Scientist: A phenylalanine on a short helix stands out at this site, with a second one in the loop just before it. The target is a KOW domain-containing protein from unclassified Acidobacteriota: MSESSARAPRFKVGDNVLATGPDQTYRGKQGVIVEVVDAQRDLVYRYKVRFPDDAVATFFGFELQSKEPS

The starting design is a 91-residue minibinder: MSEEQRDAAVKVLAEGLIRIMESAGALGPGYRAVVRIRDEHARKSRREKREDYRLLLRIAEDFLAKNPRLPPAHREFVEFIIEVMRELLAQ

Computed backbone of the complex, before any changes:
């Protein structure tokens, strides 16, 4: 019925996020979501995050926290 | 789901569980088994793949039981693994 019957992604392109996972390279660093990797094939969303050094890495949602300015 | 889709799902779910177990410091035999599943599952026979579904289910359930204070987002992901493995085994 609804195309939105799949779970909605927790984050969207343009969101500011803080990396909180075990990867020490990015832990504690803030970046911007540049891609939401489609969950349809893999059943889970993953997120590509660009950091200030232009590095891009892929994260699960549980490795990220929202860092939006109010 | 096609076999290719199931294999991709197992790899991604196993990778997520690996990261959650690392975050919790749970690096014992269950952790090592999940690593092997992530790396080897797609090359297994159909029968062996079903054994991997059962093993992931058992590992995830045991992990939740032993880690009642997981961050909510981590717990939710592990519960999702359990749900998916149960669905695959019901086929």
């Amino acid at each position: 019925m609804s195309e939105s019957s799949a779970r909605a992604p927790r984050f969207k392109v343009g969101d500011n996020v803080l990396a909180t996972g075990p990867d020490q390279t990015y832990r504690g660093k803030q970046g911007v979501i540049v891609e939401v990797v489609d969950a349809q094939r893999d059943l889970v969303y993953r997120y590509k995050v660009r950091f200030p050094d232009d590095a891009v890495a892929t994260f699960f949602g549980f490795e990220l926290q929202s860092k939006e300015p109010s | 789901m096609s076999e290719e889709q199931r294999d991709a799902a197992v790899k991604v779910l196993a990778e997520g569980l690996i990261r959650i177990m690392e975050s919790a410091g749970a690096l014992g035999p269950g952790y090592r088994a999940v690593v092997r599943i992530r790396d080897e599952h797609a090359r297994k026979s159909r029968r062996e793949k079903r054994e991997d579904y059962r093993l992931l289910l058992r590992i995830a359930e045991d992990f939740l039981a032993k880690n009642p204070r997981l961050p909510p987002a981590h717990r939710e992901f592990v519960e999702f693994i359990i749900e998916v493995m149960r669905e695959l085994l019901a086929q």

Colleague: That residue is the target's Phe62, and its neighbour is Phe60. The binder faces them and the target's Arg41 to Val44 loop with helices 1 and 4. All structures and binding outcomes here are predicted, not measured. Each trial is compared with the template, the best design so far.

Scientist: Does E15D give the target a stronger partner than the starting template?

Colleague: No, an equivalent one is predicted. Glu15 in the binder's helix 1 lies against the target's Phe60, and the shorter Asp keeps both that contact and the charge. The template stays.

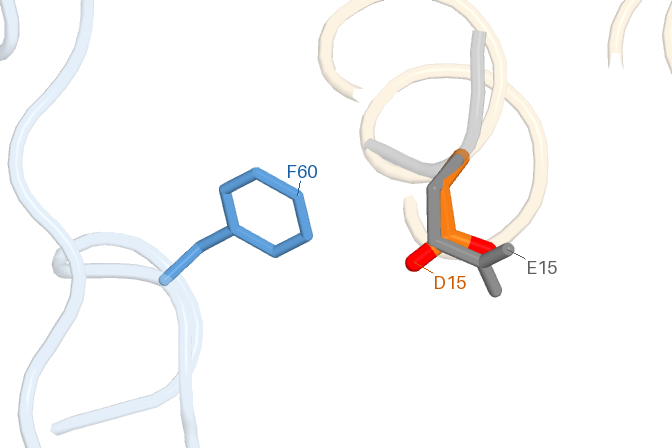
E15D beside the target's Phe60, with the old side chain gray, the new one orange and target residues blue. Only one of the repeated predictions is pictured each time, with dashes for its possible hydrogen bonds; some don't hold up in repeat predictions, and the text doesn't count them.

Scientist: Do I20Y, A73E and F80I together damage the interface?

Colleague: Yes, predicted binding suffers badly. Tyr20 in helix 1 and Glu73 in helix 4 still meet the target's Phe62, and Ile80 in helix 4 keeps Leu43 and Val44 while reaching Arg7. The binder even gains salt bridges, from Glu73 to Arg10 and Glu76 to Arg7. These contacts don't explain the loss, and no single edit can be blamed.

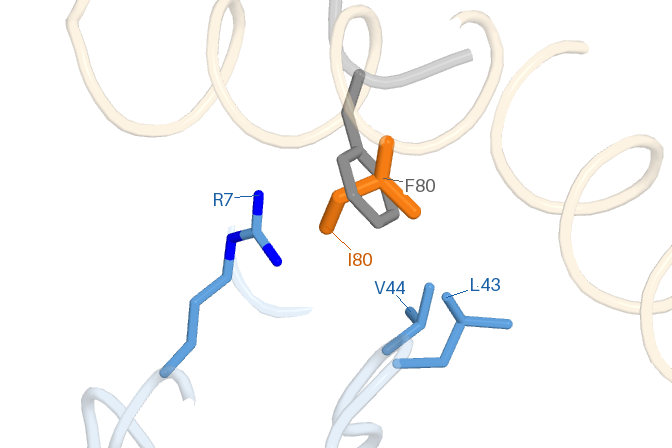
F80I with the target's Arg7, Leu43 and Val44.

Scientist: Is A8S a downgrade from the template?

Colleague: No, a predicted upgrade. Ala8 in helix 1 only grazes the target's Arg41 and Asp42. Serine hydrogen-bonds to both and rests against Arg41, so a small hydroxyl seems well suited to this polar part of the loop. A8S joins the template.

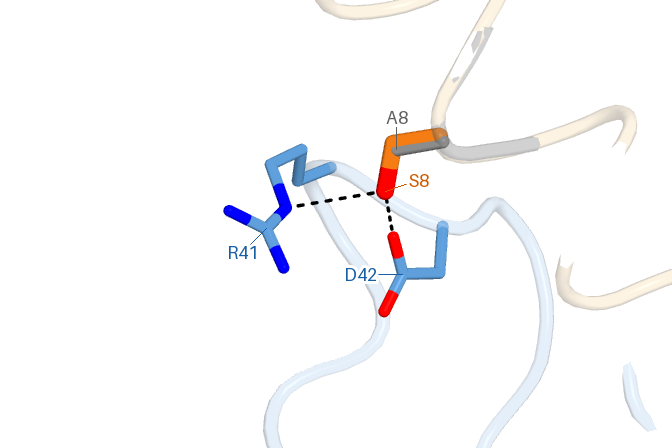
A8S with the target's Arg41 and Asp42.

Scientist: Is the combination of I20F, E76L and F77Y beneficial, detrimental or neutral?

Colleague: Strongly detrimental, by prediction. Phe20 still touches the target's Phe62. In helix 4, Leu76 gives up the contact with the target's Met1, and Tyr77 keeps Val44, Phe60 and Phe62 but loses Glu3. The binder's Ser8 also stops packing against Arg41, and its Arg19 against Phe62. Extra bulk around the target's rings may disturb the fit, though the edits can't be separated.

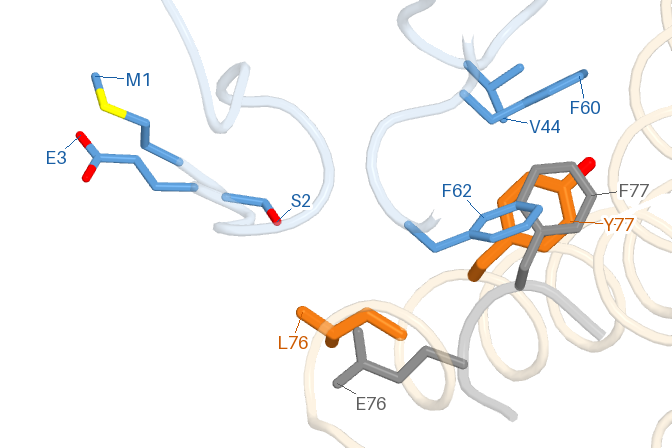
F77Y and E76L with the target's Met1, Glu3, Val44, Phe60 and Phe62.

Scientist: Would Q5N, F77V and F80Q tighten or loosen the grip on the target?

Colleague: Loosen it greatly, in the prediction. In helix 4, Val77 no longer reaches the target's Val44 or Phe60, and polar Gln80 only brushes Ser4, Leu43 and Val44, where the ring sat snugly. Asn5 in helix 1 settles against Arg41, and the binder adds contacts with Glu3 and Glu63. Those gains probably can't replace two rings covering a hydrophobic surface.

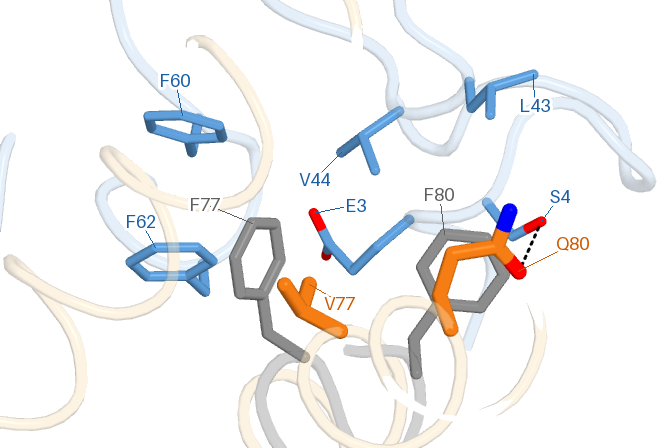
F77V and F80Q with the target's Leu43, Val44, Phe60 and Phe62.

Scientist: Is S23V predicted to improve on the template?

Colleague: No, it is roughly equal. Ser23 in helix 1 hardly meets the target's Pro22, whereas valine packs against it. Meanwhile the binder's Phe80 loses touch with Ser4. The added nonpolar contact brings no clear gain, so serine stays.

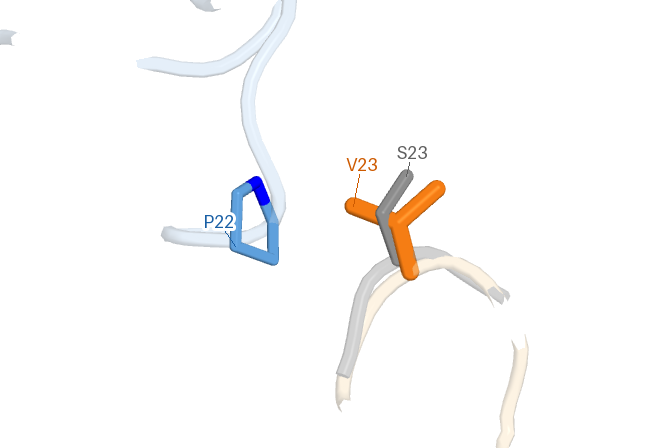
S23V beside the target's Pro22.

Scientist: Does V12A make a stronger partner?

Colleague: No, a comparable one is expected. Val12 in helix 1 touches the target's Asp42, Arg46 and Phe60, while alanine touches Asp42 and Val44. The binder's Ser8 trades its hydrogen bond to Asp42 for simple packing, and Phe80 leaves Ser4 and Val44. The interface seems able to settle around either small side chain. Valine is kept.

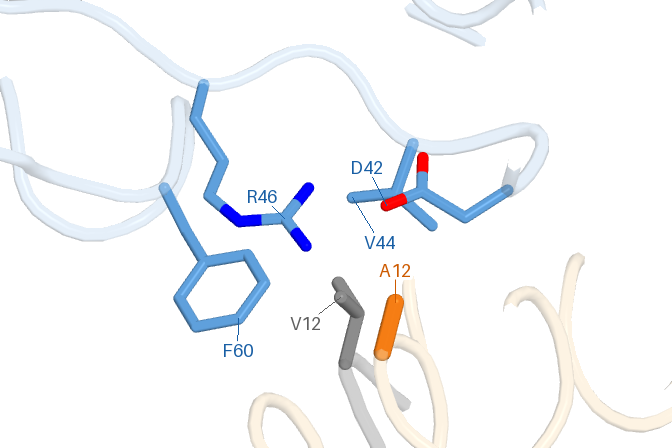
V12A with the target's Asp42, Val44, Arg46 and Phe60.

Scientist: Does A73D harm the interface?

Colleague: No, it likely benefits predicted binding. Ala73 in helix 4 just rests on the target's Phe62. Aspartate keeps that contact and adds a salt bridge to Arg10, while the binder's Arg19 gains Pro22. The charge pairing is a plausible cause. Glu73 made the same bridge in a variant that fared poorly, but two other edits came with it. The template takes A73D.

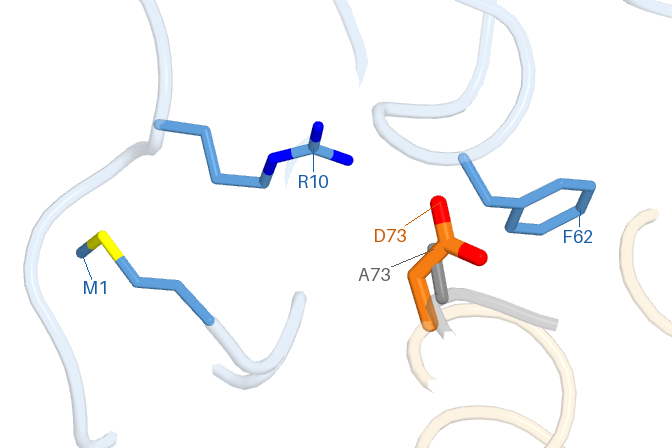
A73D with the target's Met1, Arg10 and Phe62.

Scientist: Should H74M count as a downgrade?

Colleague: No, the prediction is essentially a lateral move. Histidine and methionine at this helix 4 position both lie against the target's Phe62, though the binder's Arg19 slips off Pro22. A ring apparently isn't required here. His74 remains.

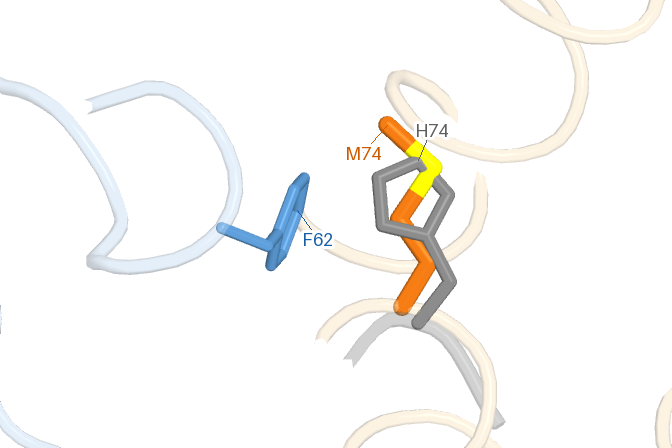
H74M beside the target's Phe62.

Scientist: Which label fits F77L: beneficial, detrimental or neutral?

Colleague: Detrimental, as modelled. Phe77 in helix 4 spans the target's Glu3, Val44, Phe60 and Phe62, but leucine reaches only Phe62. The binder's Arg19 also loses Pro22. Leucine is still hydrophobic, so the ring's reach and flat shape probably matter, which fits the contacts lost with Val77.

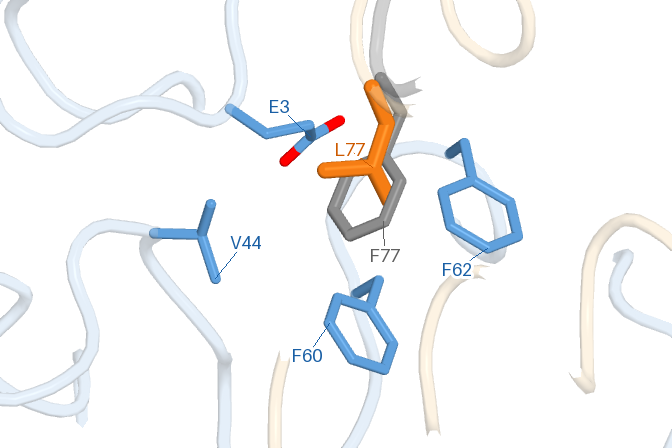
F77L with the target's Glu3, Val44, Phe60 and Phe62.

Scientist: Do R19E, E22K and E76R tighten the grip or loosen it?

Colleague: They are predicted to loosen it drastically, and the binder can no longer be placed with confidence. In the template, Arg19 of helix 1 lies against the target's Pro22, Phe60 and Phe62, hydrogen-bonds to the Thr58 backbone and forms a salt bridge with Glu63. The binder's Glu22, on the same helix, touches Pro22, and Glu76 in helix 4 skims the target's N-terminus. Putting an acid near Glu63 is a natural suspect, but three charges flip at once.

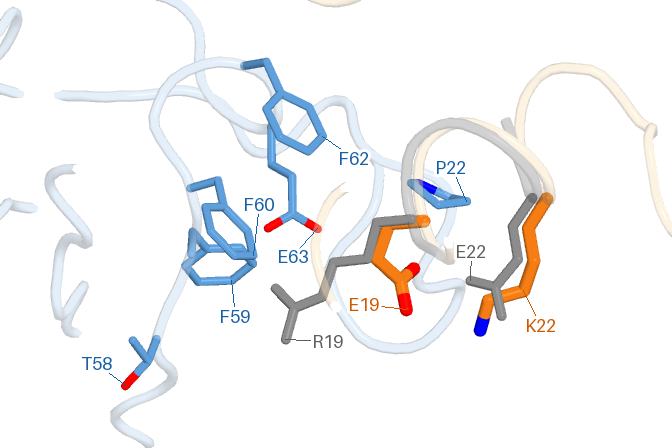
R19E and E22K with the target's Pro22, Thr58, Phe60, Phe62 and Glu63.

Scientist: Are E22L, R43E and E87R together an improvement?

Colleague: Yes, a predicted improvement. The binder's Leu22 meets the target's Pro22 as glutamate did, and a nonpolar side chain may suit that ring better. Glu43 in helix 2, like the arginine it replaces, makes no lasting target contact. Arg87 in helix 4 newly grazes the target's Glu3, and the binder's Glu83 also comes near that acid. The credit can't be divided, and all three edits enter the template.

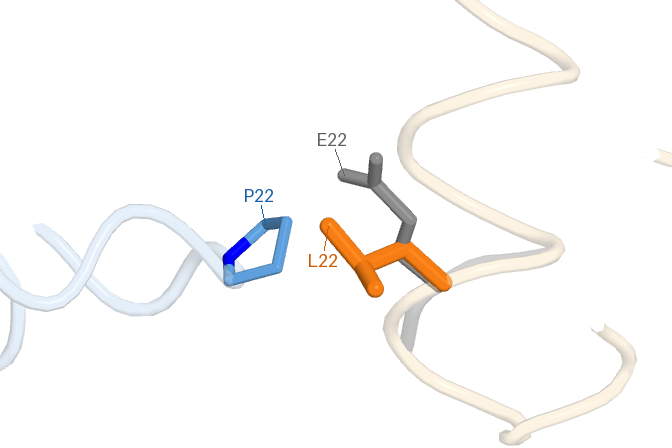
E22L beside the target's Pro22.

Scientist: Does E83Q give the target a stronger partner?

Colleague: No, the two are predicted to be about level. Glutamine at this helix 4 position removes the like-charge encounter with the target's Glu3 and makes no stable contact itself, while the binder's Leu13 picks up Val44. Any repulsion was probably mild. Glu83 stays.

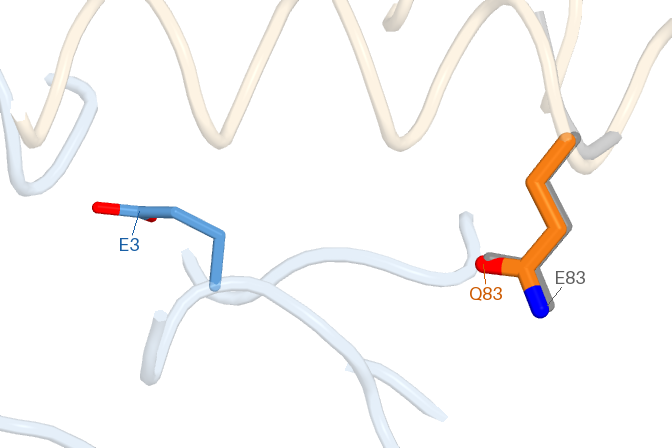
E83Q near the target's Glu3.

Scientist: Does R19L damage the interface?

Colleague: Yes, binding is expected to suffer. Leucine in this helix 1 position still contacts the target's Pro22, Phe60 and Phe62, and touches Glu63. The binder's Gln5 also gains Arg41. But the Glu63 salt bridge and the hydrogen bond to the Thr58 backbone are gone, suggesting that arginine's charged tip adds something packing alone can't supply.

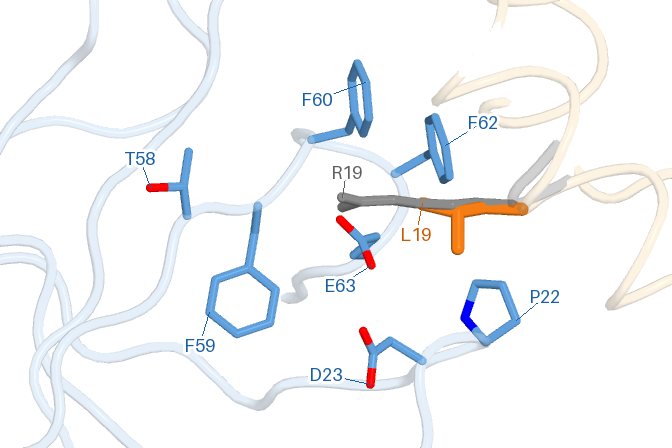
R19L with the target's Pro22, Thr58, Phe60, Phe62 and Glu63.

Scientist: Is the variant with L22E, D73A and I81V a downgrade?

Colleague: Yes, a steep predicted downgrade. The binder's Glu22 fails to hold the target's Pro22, Ala73 still touches Phe62, and position 81 in helix 4 stays clear of the target either way. Two of these edits undo changes from successful trials, which is consistent with Leu22 and Asp73 helping. However, Asp73 shows no Arg10 bridge in the current template, and Val81 could affect the binder's own packing, so the cause is uncertain.

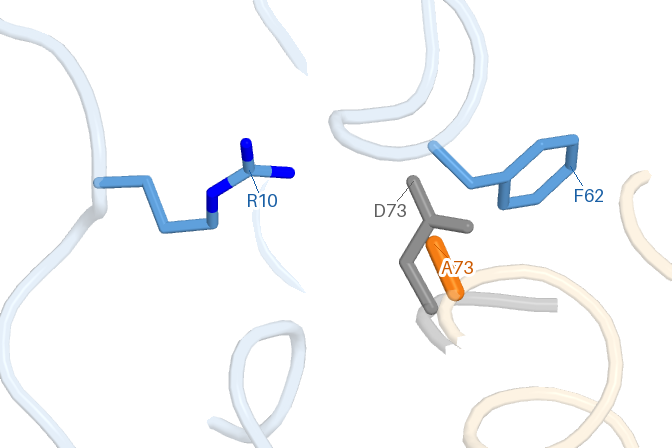
D73A with the target's Arg10 and Phe62.

Scientist: Is A9E beneficial, detrimental or neutral?

Colleague: Severely detrimental, the prediction says. Ala9 in helix 1 sits against the target's Leu43. Glutamate makes no lasting contact, and Val84 in the binder's helix 4 loses Leu43 too. A longer, charged side chain probably spoils the hydrophobic niche that holds this leucine.

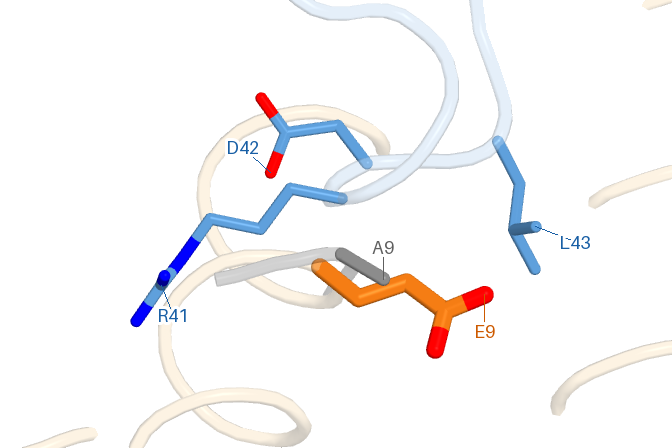
A9E with the target's Arg41, Asp42 and Leu43.

Scientist: Which design comes out best overall?

Colleague: The one carrying A8S, E22L, R43E, A73D and E87R. It has a confidently modelled interface and is predicted to be far better than the start: MSEEQRDSAVKVLAEGLIRIMLSAGALGPGYRAVVRIRDEHAEKSRREKREDYRLLLRIAEDFLAKNPRLPPDHREFVEFIIEVMRRLLAQ

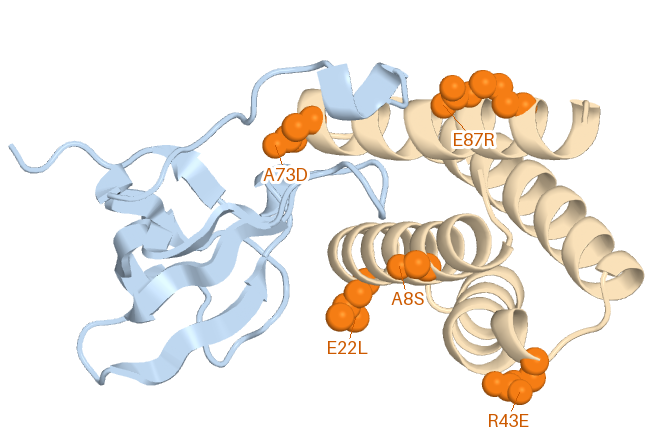
The final complex, with the target pale blue, the binder pale orange and side chains that differ from the start as orange spheres.

Scientist: So what does this target want from a binder?

Colleague: The predictions favor hydrophobic cover for the target's Leu43, Val44, Phe60 and Phe62, with polar partners around it. On the binder, that means phenylalanine at 77 to span Val44 and both rings, and a small nonpolar residue at 9, which holds Leu43 alongside Phe80 and Val84. Arginine at 19 lies across the rings and ties into the target's Glu63 and Thr58 backbone. Serine at 8 suits the Arg41 and Asp42 loop, and aspartate at 73 is favored beside Phe62, near Arg10. Leucine at 22 against the target's Pro22 looks useful, though it is never tested alone.

Binder positions 12, 15, 23, 74 and 83 tolerate the substitutions tried, with no predicted gain. The predictions argue against glutamate at 9, a smaller side chain at 77 and losing the arginine at 19. Enlarging Ile20 or replacing Phe80 also warrants caution, although that evidence comes only from combined edits.